Design review of a minibinder against a cyanobacterial transposase family protein

The target was a transposase family protein from Cyanophyceae, possibly a single domain of it.

Target sequence: MDSCLTNLLNLPDVVVESQNNLNDAVLLQLSISAKGIKCQYCYTYTEELHQTRPILVKDLPYCGQDVYLKLPRRQFYCKVCQRYITERLEFIDWRRKYTQRYEERIYTQVKCSNVIAE

Starting binder sequence: QDPITIEEVFDLFFLYLIEQGASMDLIAYIMNEVEVDDDDTEEELFEKFIRLYNEKKGEIELLQ

Predicted starting complex, target first:
Amino acid sequence: MDSCLTNLLNLPDVVVESQNNLNDAVLLQLSISAKGIKCQYCYTYTEELHQTRPILVKDLPYCGQDVYLKLPRRQFYCKVCQRYITERLEFIDWRRKYTQRYEERIYTQVKCSNVIAE
Amino acid sequence: QDPITIEEVFDLFFLYLIEQGASMDLIAYIMNEVEVDDDDTEEELFEKFIRLYNEKKGEIELLQ
């Protein structure tokens, strides 16, 4: 665990376990400190983990280097709904696999480009 | 003999792609886009990874 990087990353319930400079970017290996999630349908809390799939999520560059977050995408079982539920981390745009702050930067750049193209 | 988890398969293939020198954009694409079926064996999942990697790698090489 890297407490300094965890604080700099400033993402809720996320801990930086390691950092590597790999190939052409910085890779941060993350863990999620929360043991369970609230079901999005019935709001009952569950810790019954079913499956974990590692994903890579792009974040803002650090000192000019591209940054990728390797983190677990967790799926839990909700006994009340009798269904599997996938954890949704609010700082991630799950369709594009970007952090929300990275998505906001891209949006701002596109908006400024459209103004200039006039 | 404990069965290998999906997470372990993904981690092994992630290391394989790093060893092959793939760009992080390519690695992220593959890790995020591979389809996993509940009935996949370890071998079938690795086959899906390799197929997707070779397909996408070929596309990138043609653009360069």

Every structure described here, and every gain, loss or tie, was computed rather than measured.

The first mutant combined Ala22Leu and Ile27Asp, and it ranked far worse than the starting design. The backbone of binder Ala22, in a loop, had hydrogen-bonded to target Asn23, while Ile27 in the second helix had rested against target Leu56. The mutant could not be placed reliably on the target. Putting a carboxylate against a leucine was a plausible cause, though the two edits were not separated.

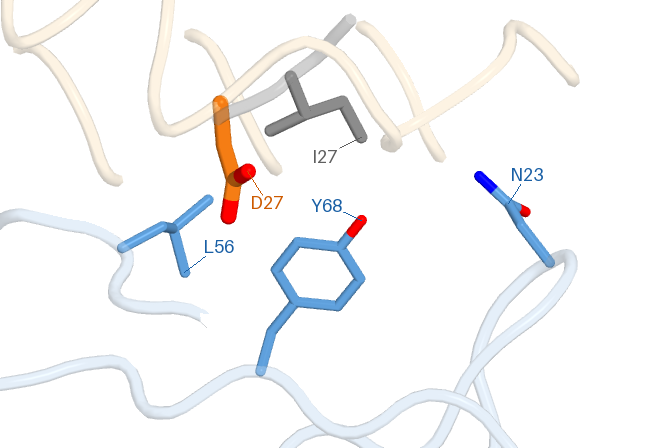
Ile27Asp laid onto the earlier design's pose, with the old side chain in gray, the new one in orange and target Asn23, Leu56 and Tyr68 in blue. In every panel, a dashed line is a polar contact in that particular model; the text goes by what most predictions agree on, which may be fewer bonds.

Ile6Ser with Phe10Tyr came out far behind in the prediction. In the binder's first helix, Ile6 had lain against target Gln51, and Phe10 against target Arg53 and Pro54. No dependable complex emerged. Both edits made this face of the helix more polar, which may have weakened its packing.

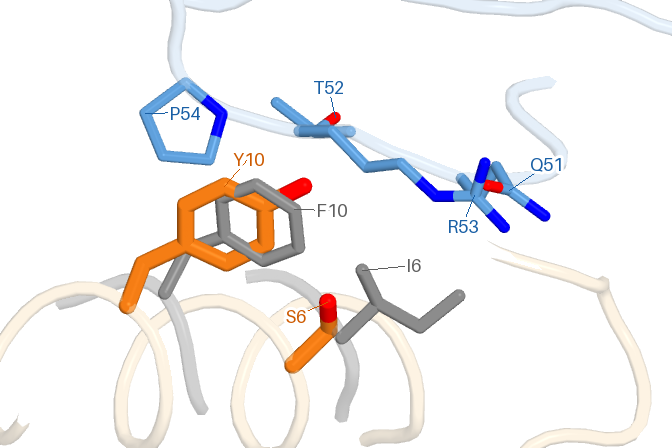
Phe10Tyr and Ile6Ser beside target Gln51, Thr52, Arg53 and Pro54.

Pairing Phe10Tyr with Ala22Asp lowered predicted affinity. The tyrosine still met target Arg53 and Pro54, and the aspartate kept the backbone bond to target Asn23. Among shifts elsewhere, binder Met31 replaced Ile27 against target Leu56 and lost its backbone bond to Arg53. The contacts at the edited positions did not explain the decline.

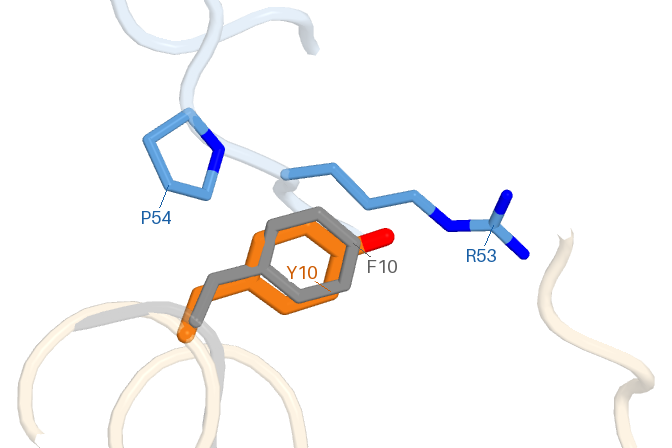
Phe10Tyr with target Arg53 and Pro54.

The mutant carrying Asp25Thr and Met31Glu ranked far worse. In the second helix, Asp25 had formed a salt bridge with target Lys58 and a hydrogen bond with target Tyr68, while the backbone of Met31 had bonded to target Arg53. Without a trustworthy model of the new complex, the cause was uncertain, but glutamate may have been a poor neighbor for the target's nonpolar Pro54 and Leu56.

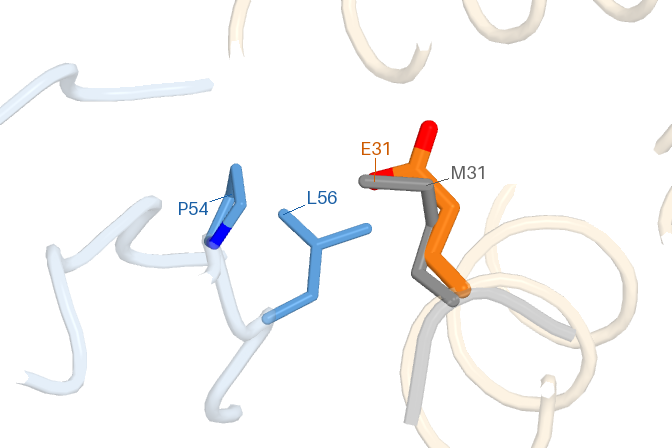
Met31Glu near target Pro54 and Leu56.

With Phe14Trp and Glu33Asp, predicted affinity was much lower. Binder Phe14 had sat against target Leu27, Leu56 and Lys70, whereas Glu33 had only grazed target Arg53. The mutant had no reliable placement. Given the more extensive packing at position 14, the likelier explanation was that the larger indole ring did not fit.

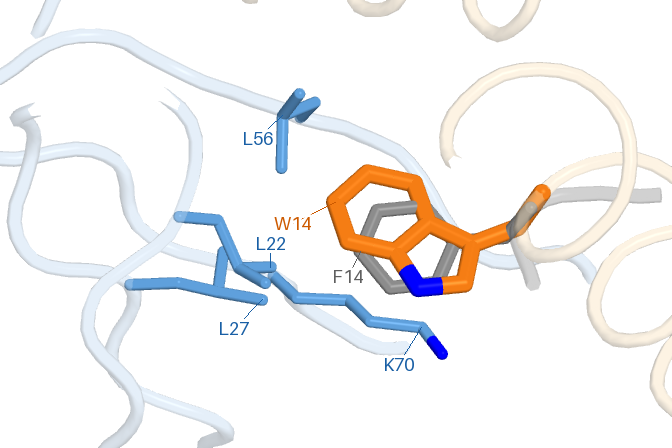
Phe14Trp among target Leu22, Leu27, Leu56 and Lys70.

Glu7Thr and Val34Lys together fell far behind in the prediction. Binder Glu7 had leaned on target Thr52 and Pro54, and the backbone of Val34, in the loop after the second helix, had bonded to target Arg53. New contacts could not be assigned with confidence. Threonine is shorter than glutamate and less suited to a helix, and lysine may have been repelled by Arg53, so either edit could have contributed.

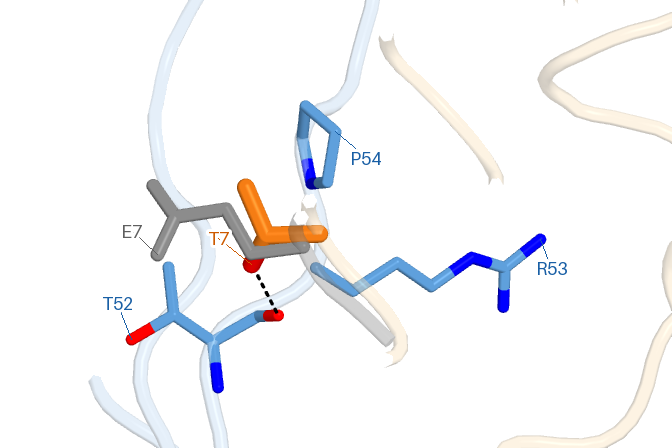
Glu7Thr next to target Thr52, Arg53 and Pro54.

Phe14Asn with Ala22Gln ranked far worse. Asn14 only brushed target Leu27, Leu56 and Lys70, and Gln22 made no lasting contact, giving up the bond to target Asn23. Binder Met24 and Met31 gained contacts with target Leu22 and Leu56, respectively, without making up the difference. A small polar amide was probably a poor replacement for a phenyl ring on this leucine-rich surface.

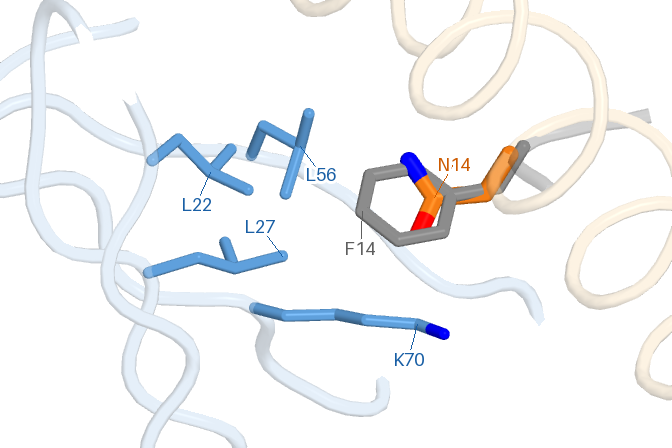
Phe14Asn with target Leu22, Leu27, Leu56 and Lys70.

Combining Asp11Trp with Asn32Ile sharply lowered predicted affinity. Binder Asp11 had formed a salt bridge with target Lys70. Asn32 had bonded to target Arg53 through its backbone and to the backbone of target Leu56 through its side chain, while also touching Lys97. No convincing pose was found, perhaps because neither new side chain could reproduce the salt bridge or the bond to Leu56.

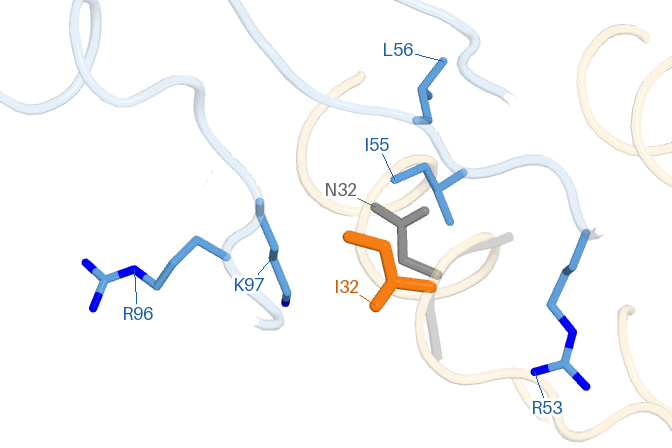
Asn32Ile with target Arg53, Ile55, Leu56, Arg96 and Lys97.

The triple mutant Phe10Trp, Glu33Arg and Val34Tyr came out behind in the prediction. Trp10 reached target Pro54, Leu56 and Lys70, Tyr34 lay against target Arg53, and both hydrogen-bonded to the backbone of Pro54. Arg33 found no stable partner. The binder shifted, however, separating its Ile6 from target Gln51, its Phe14 from Lys70 and its Ile27 from Leu56. The larger rings appeared to win their contacts at the expense of the existing fit.

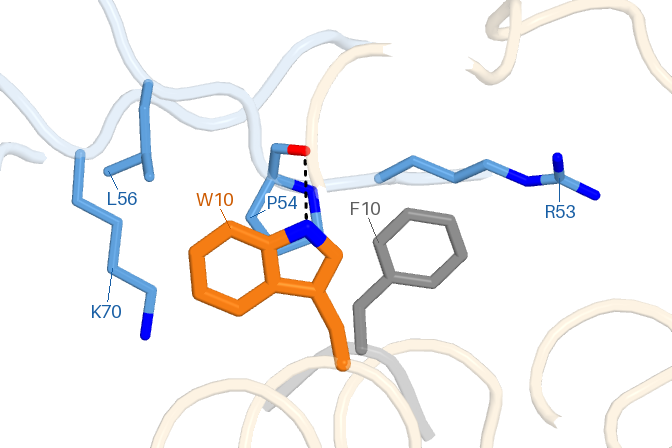
Phe10Trp beside target Arg53, Pro54, Leu56 and Lys70.

Ile6Leu, Ile18Val and Ser23Gly together ranked better than the starting design, and this mutant became the current lead. Leu6 kept the contact with target Gln51, and Val18, also in the first helix, kept the one with target Leu22. In the loop, Gly23 lightly touched target Asn23, where serine had made no steady contact. Binder Met31 also gained packing against target Leu56. Leucine's preference for helices or glycine's backbone freedom may have eased the fit, but no single edit could be credited.

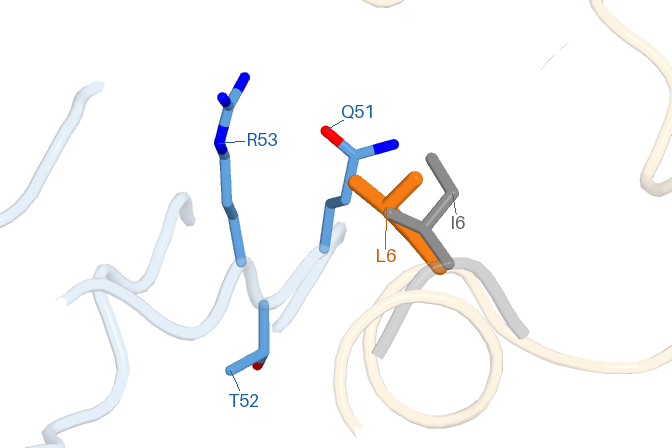
Ile6Leu alongside target Gln51, Thr52 and Arg53.

The reversion Leu6Ile, made with Asn32Asp, ranked worse than the current lead. Ile6 touched target Gln51 and Thr52. Asp32 kept its backbone bond to target Arg53 and formed salt bridges with target Arg73, Arg95 and Lys97, but lost the bond to the Leu56 backbone. Further along the helix, binder Met24 parted from target Ala25, Asp25 from Lys58 and Ala28 from Tyr68. The new charge pairs may have drawn the second helix out of a better position.

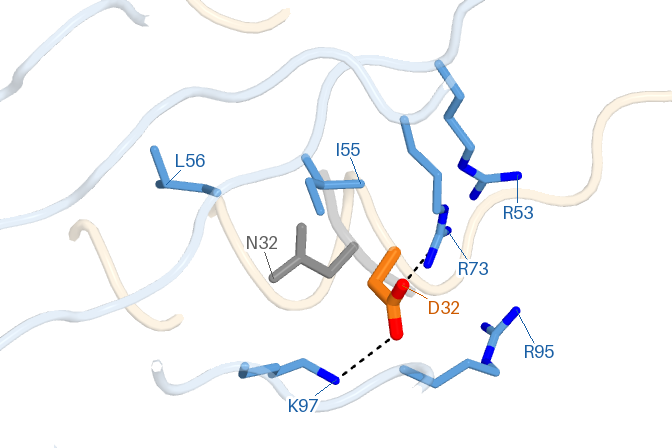
Asn32Asp with target Arg53, Ile55, Leu56, Arg73, Arg95 and Lys97.

Ala22Gln with Asp25Ile left predicted affinity about the same, and the current lead was kept. Gln22 preserved the backbone bond to target Asn23. Ile25 gave up both the salt bridge to target Lys58 and the hydrogen bond to target Tyr68, which it now only skimmed. Those polar contacts thus seemed dispensable, unless the glutamine offset their loss. The result also pointed to Phe14Asn as the likelier problem in the earlier mutant containing Ala22Gln.

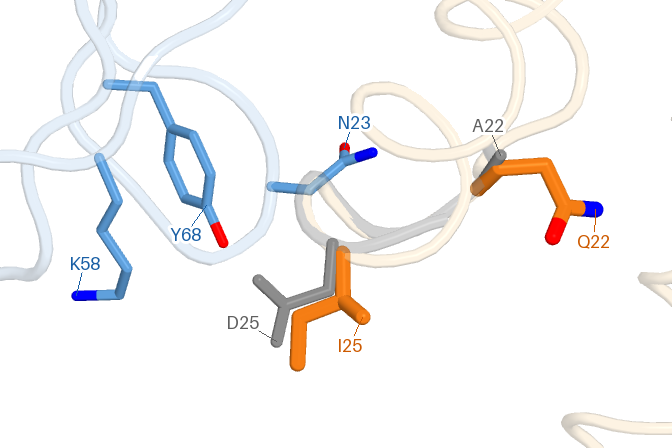
Asp25Ile and Ala22Gln with target Asn23, Lys58 and Tyr68.

Glu7Gln and Phe14Leu put the design far behind the current lead in the prediction. Gln7 still met target Pro54 but lost both its packing and its backbone-to-backbone hydrogen bond with target Thr52. Phe14 had been seated among target Leu22, Leu27, Leu56 and Lys70, whereas Leu14 scarcely reached the three leucines. Hydrophobicity alone therefore seemed insufficient at position 14, although the losses at position 7 may also have mattered.

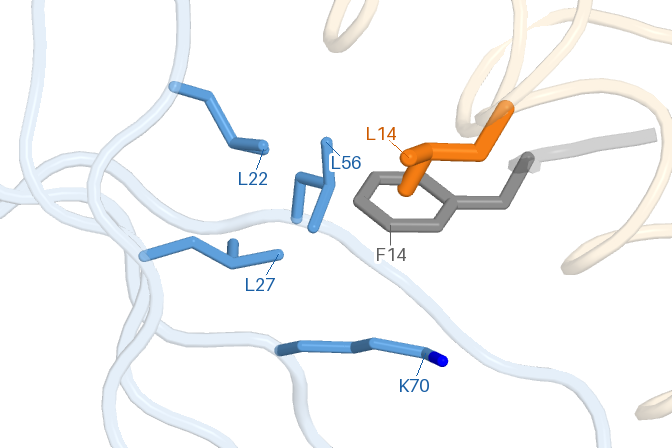
Phe14Leu among target Leu22, Leu27, Leu56 and Lys70.

For the mutant with Leu6Met, Phe10Leu and Gly23Met, predicted affinity was lower. Met6 contacted target Gln51 and Arg53, Leu10 kept the phenylalanine's partners Arg53 and Pro54, and Met23 and Met24 both reached target Asp24. Target Lys97 exchanged its contact with binder Asn32 for a salt bridge with Glu33, and binder Asp25 lost its bridge to Lys58. Leucine may have covered the arginine and proline less well than a flat ring, but the contacts gave no clear cause.

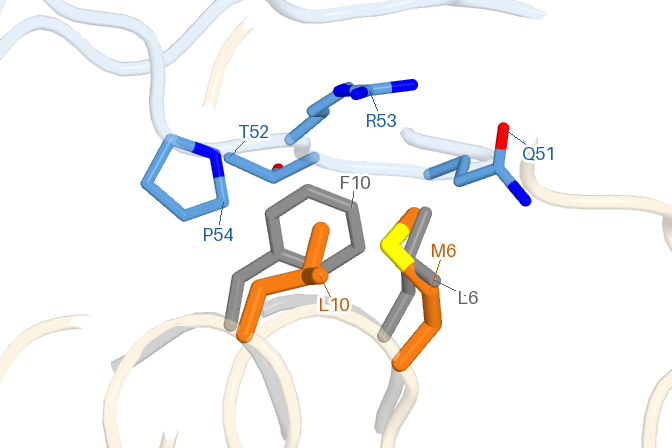
Leu6Met and Phe10Leu beside target Gln51, Thr52, Arg53 and Pro54.

Ile4Arg with Val34Thr came out ahead in the prediction, and both edits were carried into the current lead. Position 4, in the binder's opening loop, had no persistent target contact before or after, and Thr34 made the same backbone bond to target Arg53 as valine had. The contacts did not account for the gain. Polar side chains may simply have suited these loop positions better.

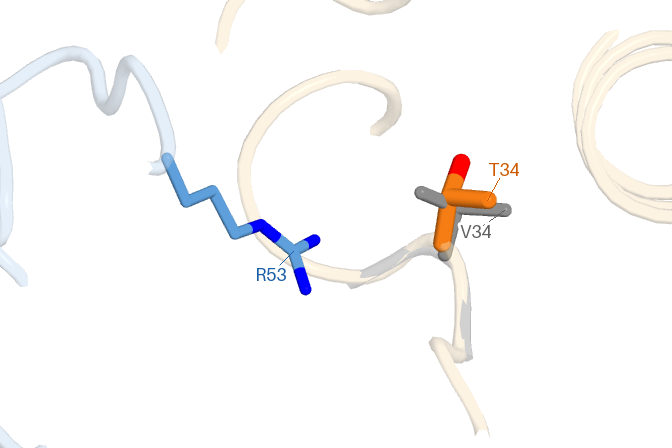
Val34Thr with target Arg53.

Val18Pro with Ile27Leu ranked far worse than the current lead. Binder Val18 had rested on target Leu22 and Ile27 on target Leu56, and the mutant could not be positioned with any confidence. Proline lacks the backbone hydrogen that a helix uses for bonding and probably disturbed the first helix, though a cost from the reshaped side chain at position 27 could not be excluded.

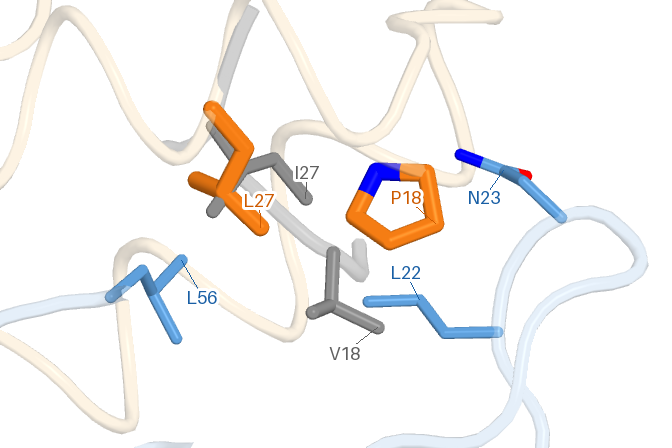
Ile27Leu and Val18Pro near target Leu22, Asn23 and Leu56.

The best design overall carried Ile4Arg, Ile6Leu, Ile18Val, Ser23Gly and Val34Thr. It ranked better than the starting design, and its interface was predicted with confidence.

Final binder sequence: QDPRTLEEVFDLFFLYLVEQGAGMDLIAYIMNETEVDDDDTEEELFEKFIRLYNEKKGEIELLQ

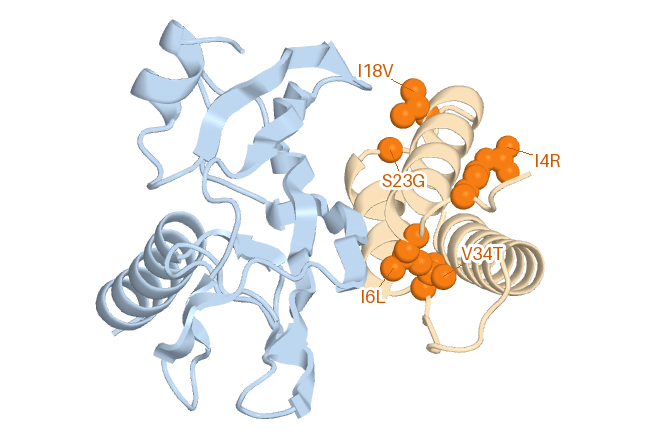
The whole final complex, with the target in pale blue, the binder in pale orange and the side chains that differ from the start as orange spheres.

The predictions favored a binder whose two helices laid closely fitted nonpolar side chains across the target's strands, although preferences at single positions remained inferences because edits always came in groups. Phenylalanine was preferred at binder position 14, against target Leu22, Leu27, Leu56 and Lys70, and at position 10, against Arg53 and Pro54. Every mutant that replaced either ring ranked worse. Around them, the best design placed aliphatic Leu6 and Val18 in the first helix, Met24 against target Leu22, Ala25 and Tyr68, and Ile27, Ala28 and Met31 around target Leu56.

Among polar binder residues, the predictions favored keeping Glu7 by target Thr52, Asp11 paired with Lys70, and a neutral Asn32 bonded to the backbone of Leu56, while Asp25 appeared replaceable. Loop positions 22 and 34 bonded to target Asn23 and Arg53 through their backbones, with alanine or glutamine accommodated at 22 and threonine at 34. The predictions disfavored mutants with acidic residues at 27 or 31, larger or smaller replacements for the two phenylalanines, or proline in the first helix, and they did not reward extra salt bridges or hydrogen bonds that came with a loss of existing packing.